Mutations in a helical minibinder against an Mrr domain-containing protein

The starting design is a 68-residue minibinder that lays two helices against a largely helical surface of its target, a restriction endonuclease type IV Mrr domain-containing protein. All structures and binding effects described here are computational predictions, and none is measured.

Target sequence: MDWKEFENLIAKIFELNDFKVEKKVIFKDGKRHEIDLVATRFDKIFCVDCKYWGMGRYKKTSLKKAAEKQVERCLKLKEVRKLKQPVYSVIVTLHEEDLIFYGKTVFVPLSKLNSFLNEFEMYEVEPV

Starting design: QPSWTLSEYLKQFDELLAEVEAALSSSGSSAEREDARAYFKERLAELLDRILQHIEEEYRKDDDDDDQ

The two are predicted to dock like this:
Amino acid sequence: MDWKEFENLIAKIFELNDFKVEKKVIFKDGKRHEIDLVATRFDKIFCVDCKYWGMGRYKKTSLKKAAEKQVERCLKLKEVRKLKQPVYSVIVTLHEEDLIFYGKTVFVPLSKLNSFLNEFEMYEVEPV
Amino acid sequence: QPSWTLSEYLKQFDELLAEVEAALSSSGSSAEREDARAYFKERLAELLDRILQHIEEEYRKDDDDDDQ
């Protein structure tokens, strides 16, 4: 599977869960920002980064940087679009086996994305 | 499923997702619409498991070195 197929499958899983998905969302707030996917439903919005990483484990520093950057993108999108629904920071990974929570970002394995969305309220994830 | 390519799996996924959308737009009662949606979503979840299994088998040998 290539990265485009990976991103498209993530989008389809969000669509299965009743989200409308925008791909490659580009916007400016003094600086140019890009979000891989923005998934919108009446009650919540996900800003999604699609990490095409192998089965190796994350280095702690790389995970922190990715999580903090995604929160920054979420906050900027929320500000620019004046979004009123709660906005959540998510990174979908290809080969991780478990959810990883870092600050306000959740790293969700592709294999667990559908169940994560169905059971979302149980995780008590903090919006940005 | 037999040895489908990833593209064939994704095409089938799209066809079932269209059925979920069609069920959502139906003129039936709220309960009937939810029953139809639940049926197709269960079929999609089963197909998704097969897709994920296929992807896992293809990508087990791939190593991306993110540390460089």
């Amino acid at each position: 599977m290539d990265w485009k197929e990976f991103e498209n499958l993530i989008a389809k899983i969000f669509e299965l869960n009743d989200f409308k998905v925008e791909k490659k969302v580009i916007f400016k707030d003094g600086k140019r920002h890009e979000i891989d996917l923005v998934a919108t439903r009446f009650d919540k919005i996900f800003c999604v980064d699609c990490k095409y990483w192998g089965m190796g484990r994350y280095k702690k520093t790389s995970l922190k940087k990715a999580a903090e950057k995604q929160v920054e993108r979420c906050l900027k999108l929320k500000e620019v679009r004046k979004l009123k629904q709660p906005v959540y920071s998510v990174i979908v990974t290809l080969h991780e086996e478990d959810l990883i929570f870092y600050g306000k970002t959740v790293f969700v394995p592709l294999s667990k994305l559908n169940s994560f969305l169905n059971e979302f309220e149980m995780y008590e994830v903090e919006p940005v | 499923q037999p040895s489908w390519t990833l593209s064939e799996y994704l095409k089938q996924f799209d066809e079932l997702l269209a059925e979920v959308e069609a069920a959502l737009s139906s003129s039936g009662s709220s309960a009937e619409r939810e029953d139809a949606r639940a049926y197709f979503k269960e079929r999609l979840a089963e197909l998704l498991d097969r897709i994920l299994q296929h992807i896992e088998e293809e990508y087990r040998k791939d190593d991306d070195d993110d540390d460089q």

On the binder's first helix, L6 rests against target M1 and E5, F13 against target K12, and L17 against target E15 and L16, while D14 forms a salt bridge with target K12. On the second helix, R37 pairs with target D18, and K41 and L44 lean on target L16. Further along, L48 meets target I13 and N114, L52 target L110 and S111, I55 target M1, and Y59 target H95. Every mutation below is in the binder, and each candidate is made from, and compared with, the best design so far.

The first candidate carries V20K, at a first-helix valine with no lasting hold on the target. Predicted binding is stronger. K20 forms a salt bridge with target D18, although binder K41 loses its contact with target L16. The long, positive lysine probably reaches an acidic group that valine could neither reach nor pair with. V20K is carried forward.

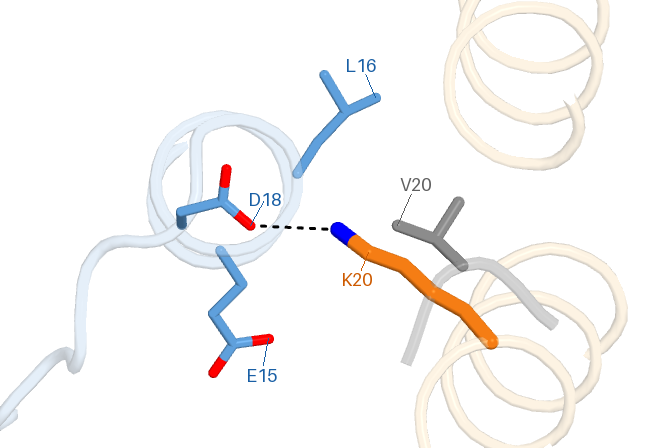
V20K beside target E15, L16 and D18, with the old side chain gray, the new one orange and target residues blue, as in all the close-ups. Dashes in these pictures mark polar contacts in a single prediction; the text counts only contacts that most of the models share.

Next come L17V, A45M and Y59R together. In the best design so far, L17 only grazes target E15, A45 grazes target L16, and Y59 lies against target H95. Computed binding is about the same. The shorter V17 lets go of the target, M45 reaches target L16 and N114, and R59 stays against H95. Gains and losses may cancel, and none of the three is kept.

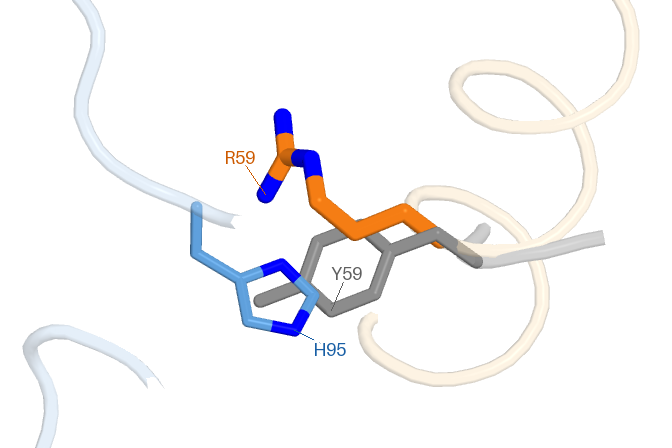
Y59R with target H95.

L52E replaces a second-helix leucine that sits against target L110 and S111. Computed binding falls sharply, and the binder can no longer be placed reliably on the target. The likely cause is that a charged carboxylate must shed water to enter a largely nonpolar contact, with no positive partner to compensate. Leucine stays.

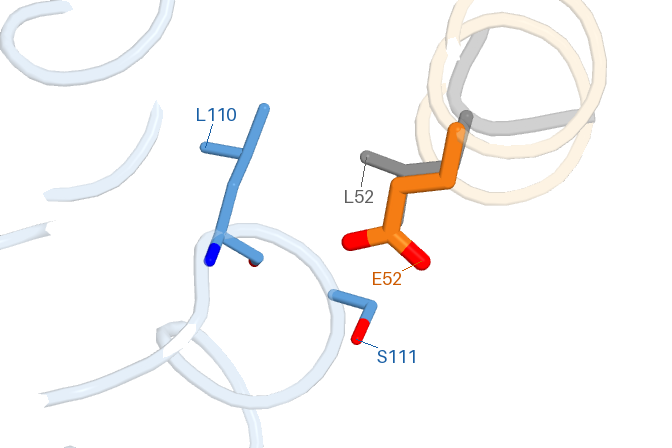
L52E with target L110 and S111.

The following candidate combines K20H, I51M and Y59T, where K20 pairs with target D18, I51 touches target L9, and Y59 touches target H95. Predicted binding is weaker. M51 and T59 keep their partners, but H20 loses the salt bridge and binder L10 slips off target K12. Histidine is shorter than lysine and mostly uncharged, which could account for the decline, though the other mutations may contribute.

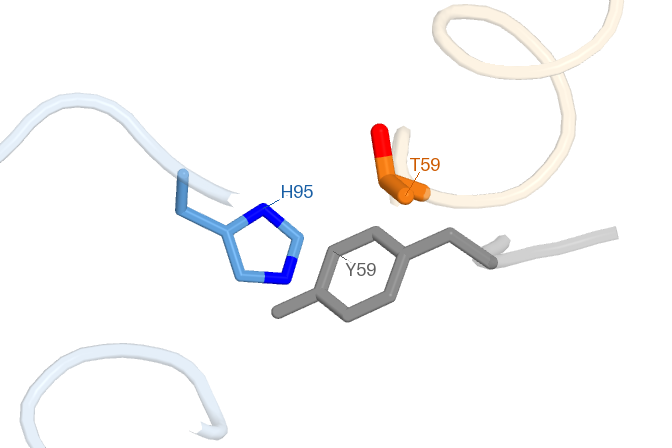
Y59T with target H95.

F13L, L44R and Y59W alter residues that lie against target K12, L16 and H95, respectively. Predicted binding is much weaker, with no dependable arrangement of the two chains. The candidate removes an aromatic ring, adds a charge at a nonpolar contact and enlarges another ring all at once, so the loss cannot be assigned to one position.

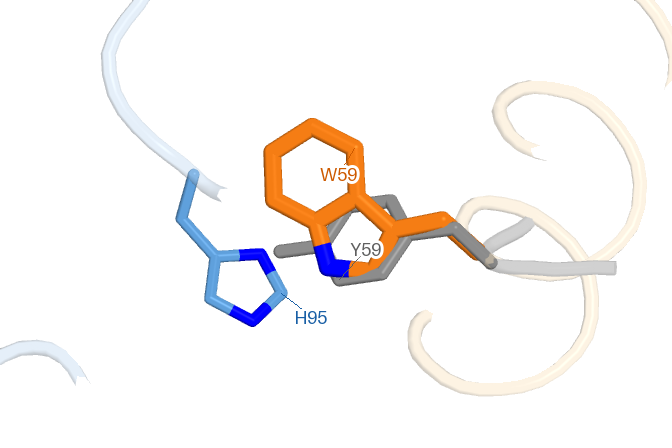
Y59W with target H95.

L44R is then tried alone, again replacing the leucine next to target L16. Computed binding goes down. R44 still touches L16 and adds a hydrogen bond to its backbone, but this apparently does not repay the cost of putting a charged group where two leucines met. The decline is smaller than in the preceding candidate, suggesting that F13L, Y59W or both added to that loss.

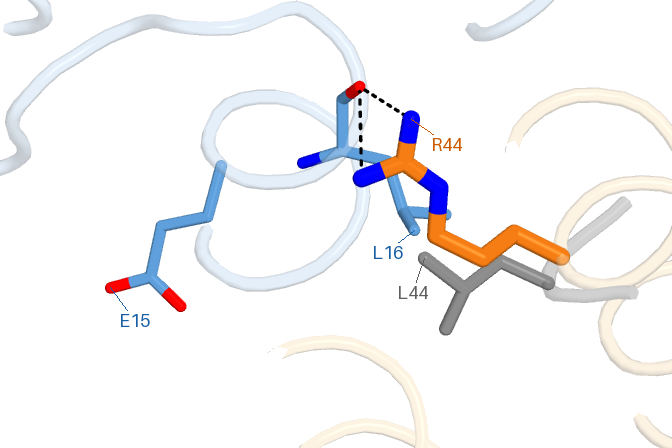
L44R with target E15 and L16.

L6I and Y59F act at opposite ends of the binder sequence, where L6 contacts target M1 and E5, and Y59 contacts target H95. The pair leaves predicted binding essentially unchanged. I6 keeps the same partners, and F59 lies against target L94 as well as H95. Both mutations largely preserve size and nonpolar surface, which probably explains the tolerance. The best design so far still carries only V20K.

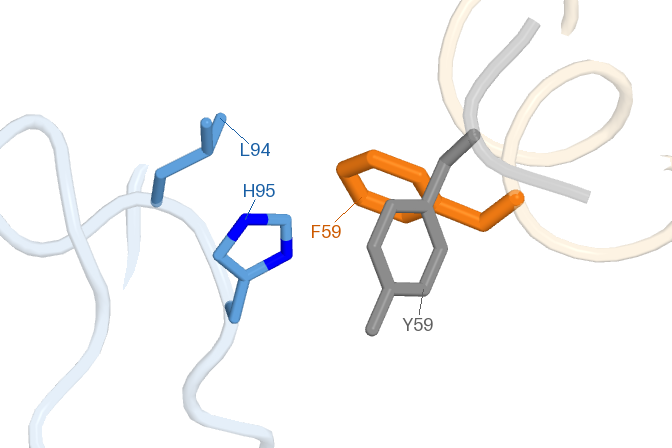
Y59F with target L94 and H95.

Another candidate joins L6I with Q12E and E46P. L6 rests on target M1 and E5, whereas Q12 in the first helix and E46 in the second make no persistent target contact. Computed binding goes up by a large margin. I6 now only brushes M1, and neither E12 nor P46 engages the target. Elsewhere, binder D14 and L17 settle against target K12, L17 also lies against target E15, and binder L10 leaves K12.

These contacts do not readily explain so large a gain. Proline tends to bend a helix and might alter how the binder is seated, but no candidate isolates it. All three mutations are carried forward.

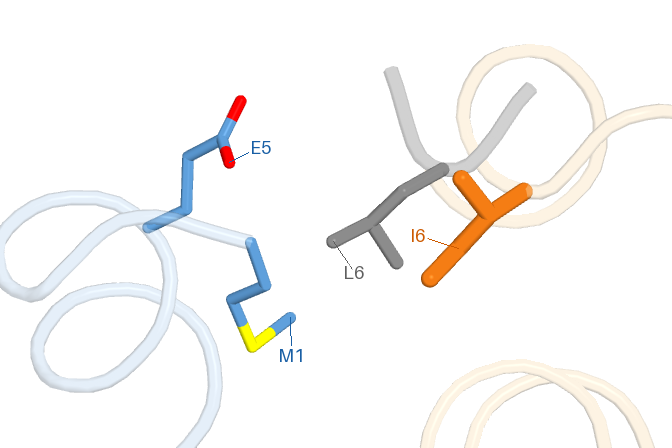
L6I with target M1 and E5.

S3G, S25A and S27A replace serines that have no regular contact with the target, S25 in the first helix and the others in loops. There is little change in predicted binding. The new residues also stay clear of the target, and although binder S7 gains a hydrogen bond to target E5, it brings no evident benefit. The serines are retained.

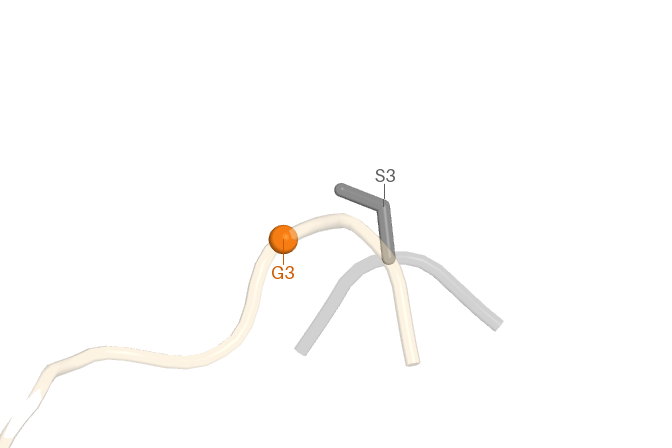
S3G, with the old binder laid onto the new pose and no target residue close enough to be drawn.

In the next candidate, L10F, R37L and Y59F are combined. L10 lightly touches target L9, R37 lies against target D18 and forms a salt bridge with it, and Y59 both touches and hydrogen-bonds to target H95. Predicted binding is far weaker, and the complex has no trustworthy pose. Leucine cannot replace arginine's charge pairing, and a ring at position 10 might crowd the interface, but these effects are not separated.

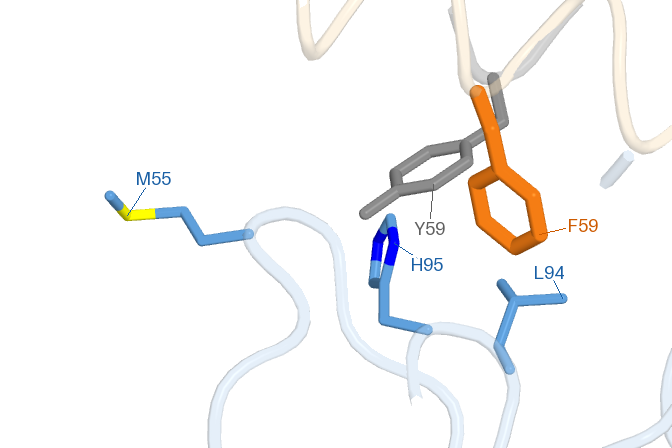
Y59F with target M55, L94 and H95.

F13R changes a phenylalanine that now lies against both target K12 and L16. Computed binding drops steeply, leaving the binder's placement uncertain. Arginine brings a positive charge close to target K12 and gives up nonpolar surface next to L16, and either could be responsible.

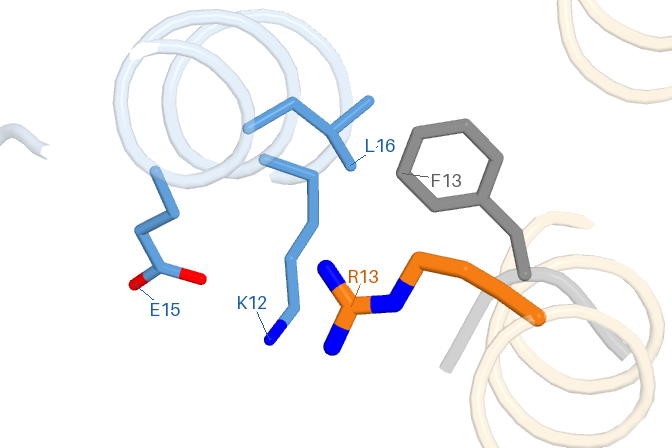
F13R with target K12, E15 and L16.

F13M replaces the same ring, between target K12 and L16, with methionine. This time computed binding holds level. M13 contacts target L9 and K12, while binder I6 settles against target M1 and E5, and binder S7 hydrogen-bonds to E5. An aromatic ring thus seems dispensable if a long, uncharged side chain takes its place. The best design so far keeps F13.

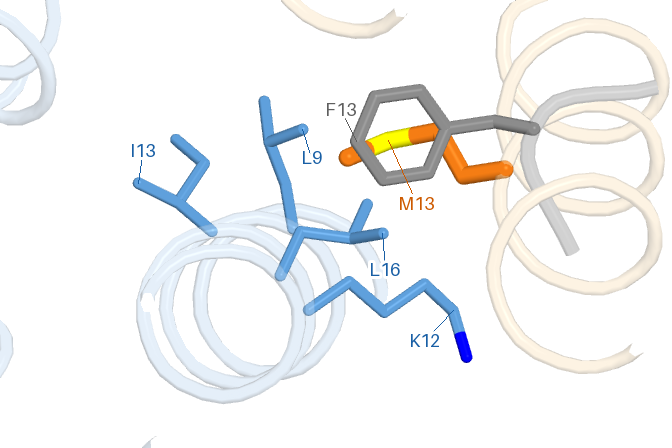
F13M with target L9, K12, I13 and L16.

Y59F on its own removes the hydroxyl from the tyrosine that touches and hydrogen-bonds to target H95. Predicted binding is neither stronger nor weaker. F59 stays against H95 without the hydrogen bond, so that bond appears to add little. This also points toward L10F or R37L as the source of the earlier loss in their company. The mutation is not adopted here.

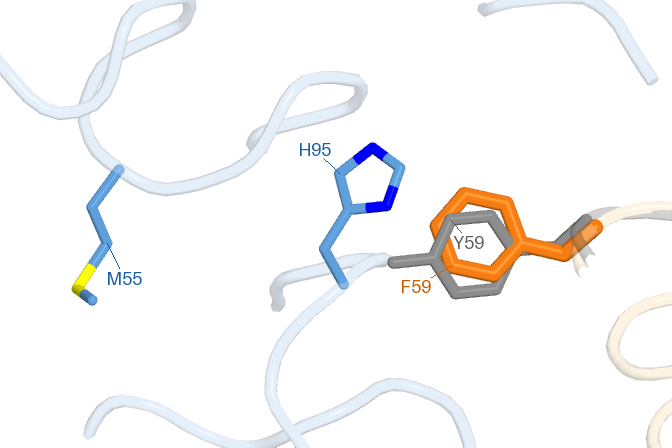
Y59F with target M55 and H95.

D14E is then paired with Y59F. D14 rests against target K12 in a salt bridge, and Y59 has its ring contact and hydrogen bond with target H95. Computed binding goes down, even though E14 keeps its contacts and F59 still touches H95. Binder F13 leaves target L16 and binder R37 lies less closely against target D18, while binder L10 and L17 gain contact with target L9 and L16, respectively. Since Y59F alone is neutral, the longer glutamate probably shifts the fit unfavorably in this particular design.

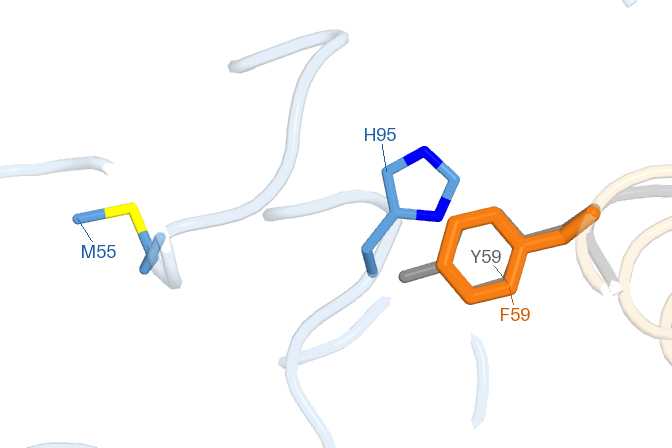
Y59F with target M55 and H95.

A further candidate carries L24V, A45T and Y59F. Neither L24 nor A45 has a stable target contact at this stage, and Y59 is held against target H95 as before. Predicted binding is stronger. V24 remains away from the target, T45 skims target L16 and N114, F59 lies against target L94 and H95, and binder K41 gains a hydrogen bond to target N17. The second helix may sit more snugly, but no single mutation can be credited. All three are carried forward.

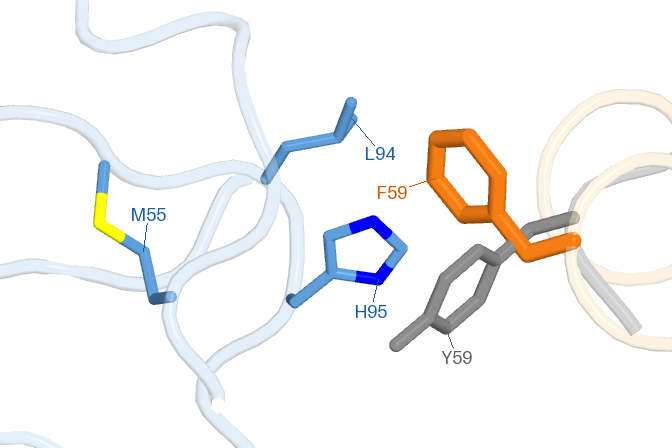
Y59F with target M55, L94 and H95.

L17Q, R37L and E58D are tested together. L17 lies across target K12, E15 and L16, R37 pairs with target D18, and E58 hydrogen-bonds to the backbone of target M1. Computed binding goes down a long way. Q17 and D58 disengage, and L37 only brushes D18. Binder K20 also loses its salt bridge to D18 and a hydrogen bond to the target L16 backbone, and binder D14 lies less closely against target K12. With neither basic residue paired to D18, that edge of the interface plausibly loosens, although the individual contributions are unknown.

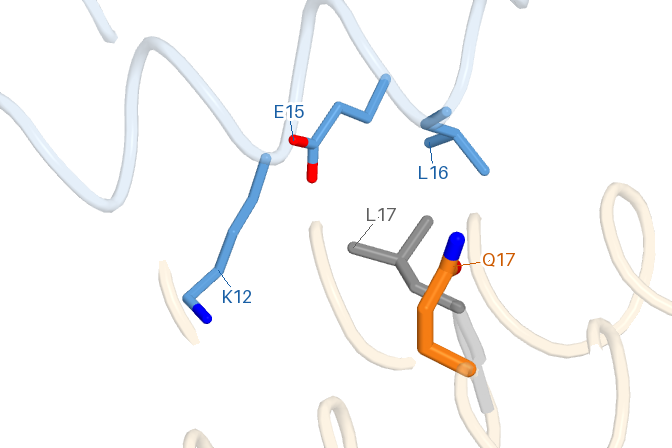
L17Q with target K12, E15 and L16.

F13M is next combined with E57Q. F13 contacts target K12 and L16, while E57, on the second helix, makes no sustained target contact. Computed binding goes up. M13 rests against K12 and Q57 stays free, while binder S7 hydrogen-bonds to target E5 and binder L10 meets target E5 and L9. Flexible methionine may let the first helix settle closer, but F13M alone was neutral in an earlier design, so the gain may depend on E57Q or on the mutations adopted since. Both are kept.

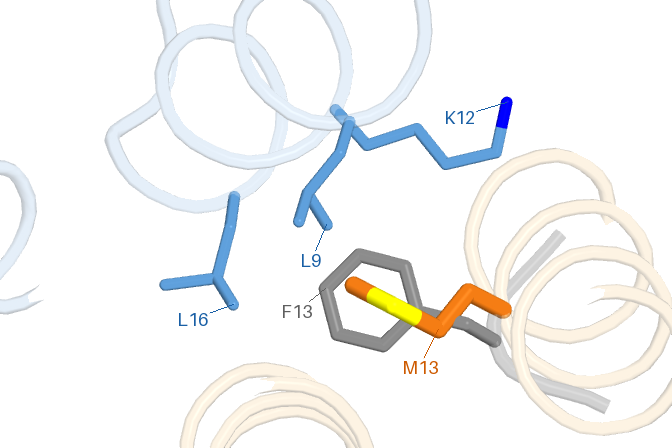
F13M with target L9, K12 and L16.

S3G, D14E and S26A involve a loop serine and a first-helix serine, both clear of the target, and the aspartate paired with target K12. Predicted binding stays much as it was. E14 touches K12 without a salt bridge, G3 and A26 remain uninvolved, and binder I6 gains contact with target M1. Glutamate is tolerated in this setting but offers no apparent advantage, and none of these mutations is kept.

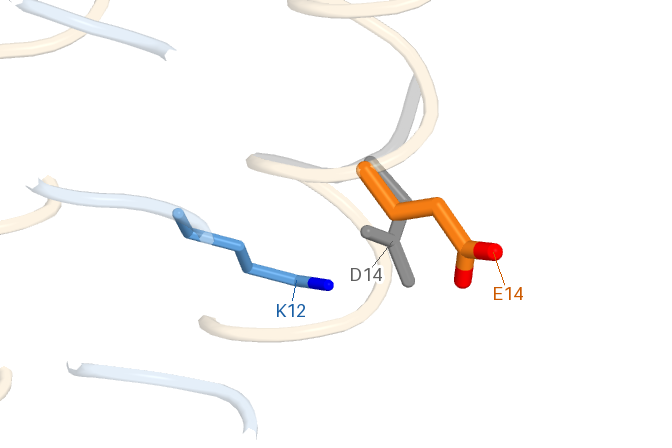
D14E with target K12.

The best design overall is the candidate that added F13M and E57Q. It differs from the start by L6I, Q12E, F13M, V20K, L24V, A45T, E46P, E57Q and Y59F. Its predicted binding is much stronger than that of the starting design, and its interface is modelled with confidence.

Final design: QPSWTISEYLKEMDELLAEKEAAVSSSGSSAEREDARAYFKERLTPLLDRILQHIEQEFRKDDDDDDQ

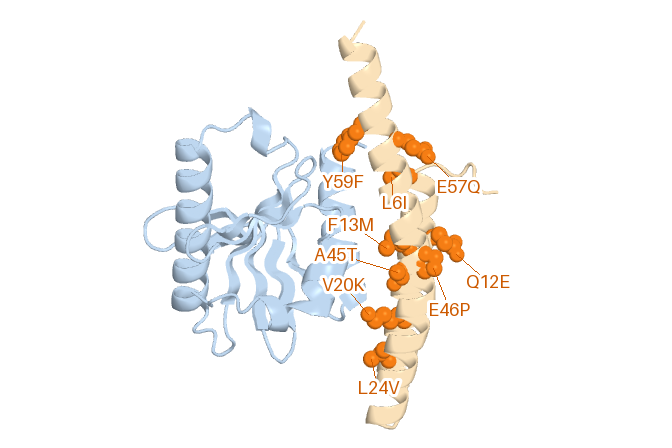
The whole final complex, with the target pale blue, the binder pale orange and the side chains that differ from the start shown as orange spheres.

For this target, the predictions favor a nonpolar core with charge pairs at its edge. Binder L44 against target L16, L52 against target L110 and S111, and phenylalanine or methionine at binder position 13 against target K12 have the clearest support, since a charged replacement at any of them weakens predicted binding. Binder L10, L17, L48, I51 and I55 extend that surface, and either tyrosine or phenylalanine at position 59 suits target H95.

At the edge, the predictions favor lysine at binder position 20 and, less directly, arginine at 37, both near target D18. They also favor aspartate at 14 opposite target K12, with E58 reaching the target M1 backbone. They argue against stripping the basic residues from around D18 or trading a nonpolar contact for a charged side chain, even one that adds a hydrogen bond. Mutations away from the interface, including E46P, accompany the largest computed gain, but their value is established only in combination.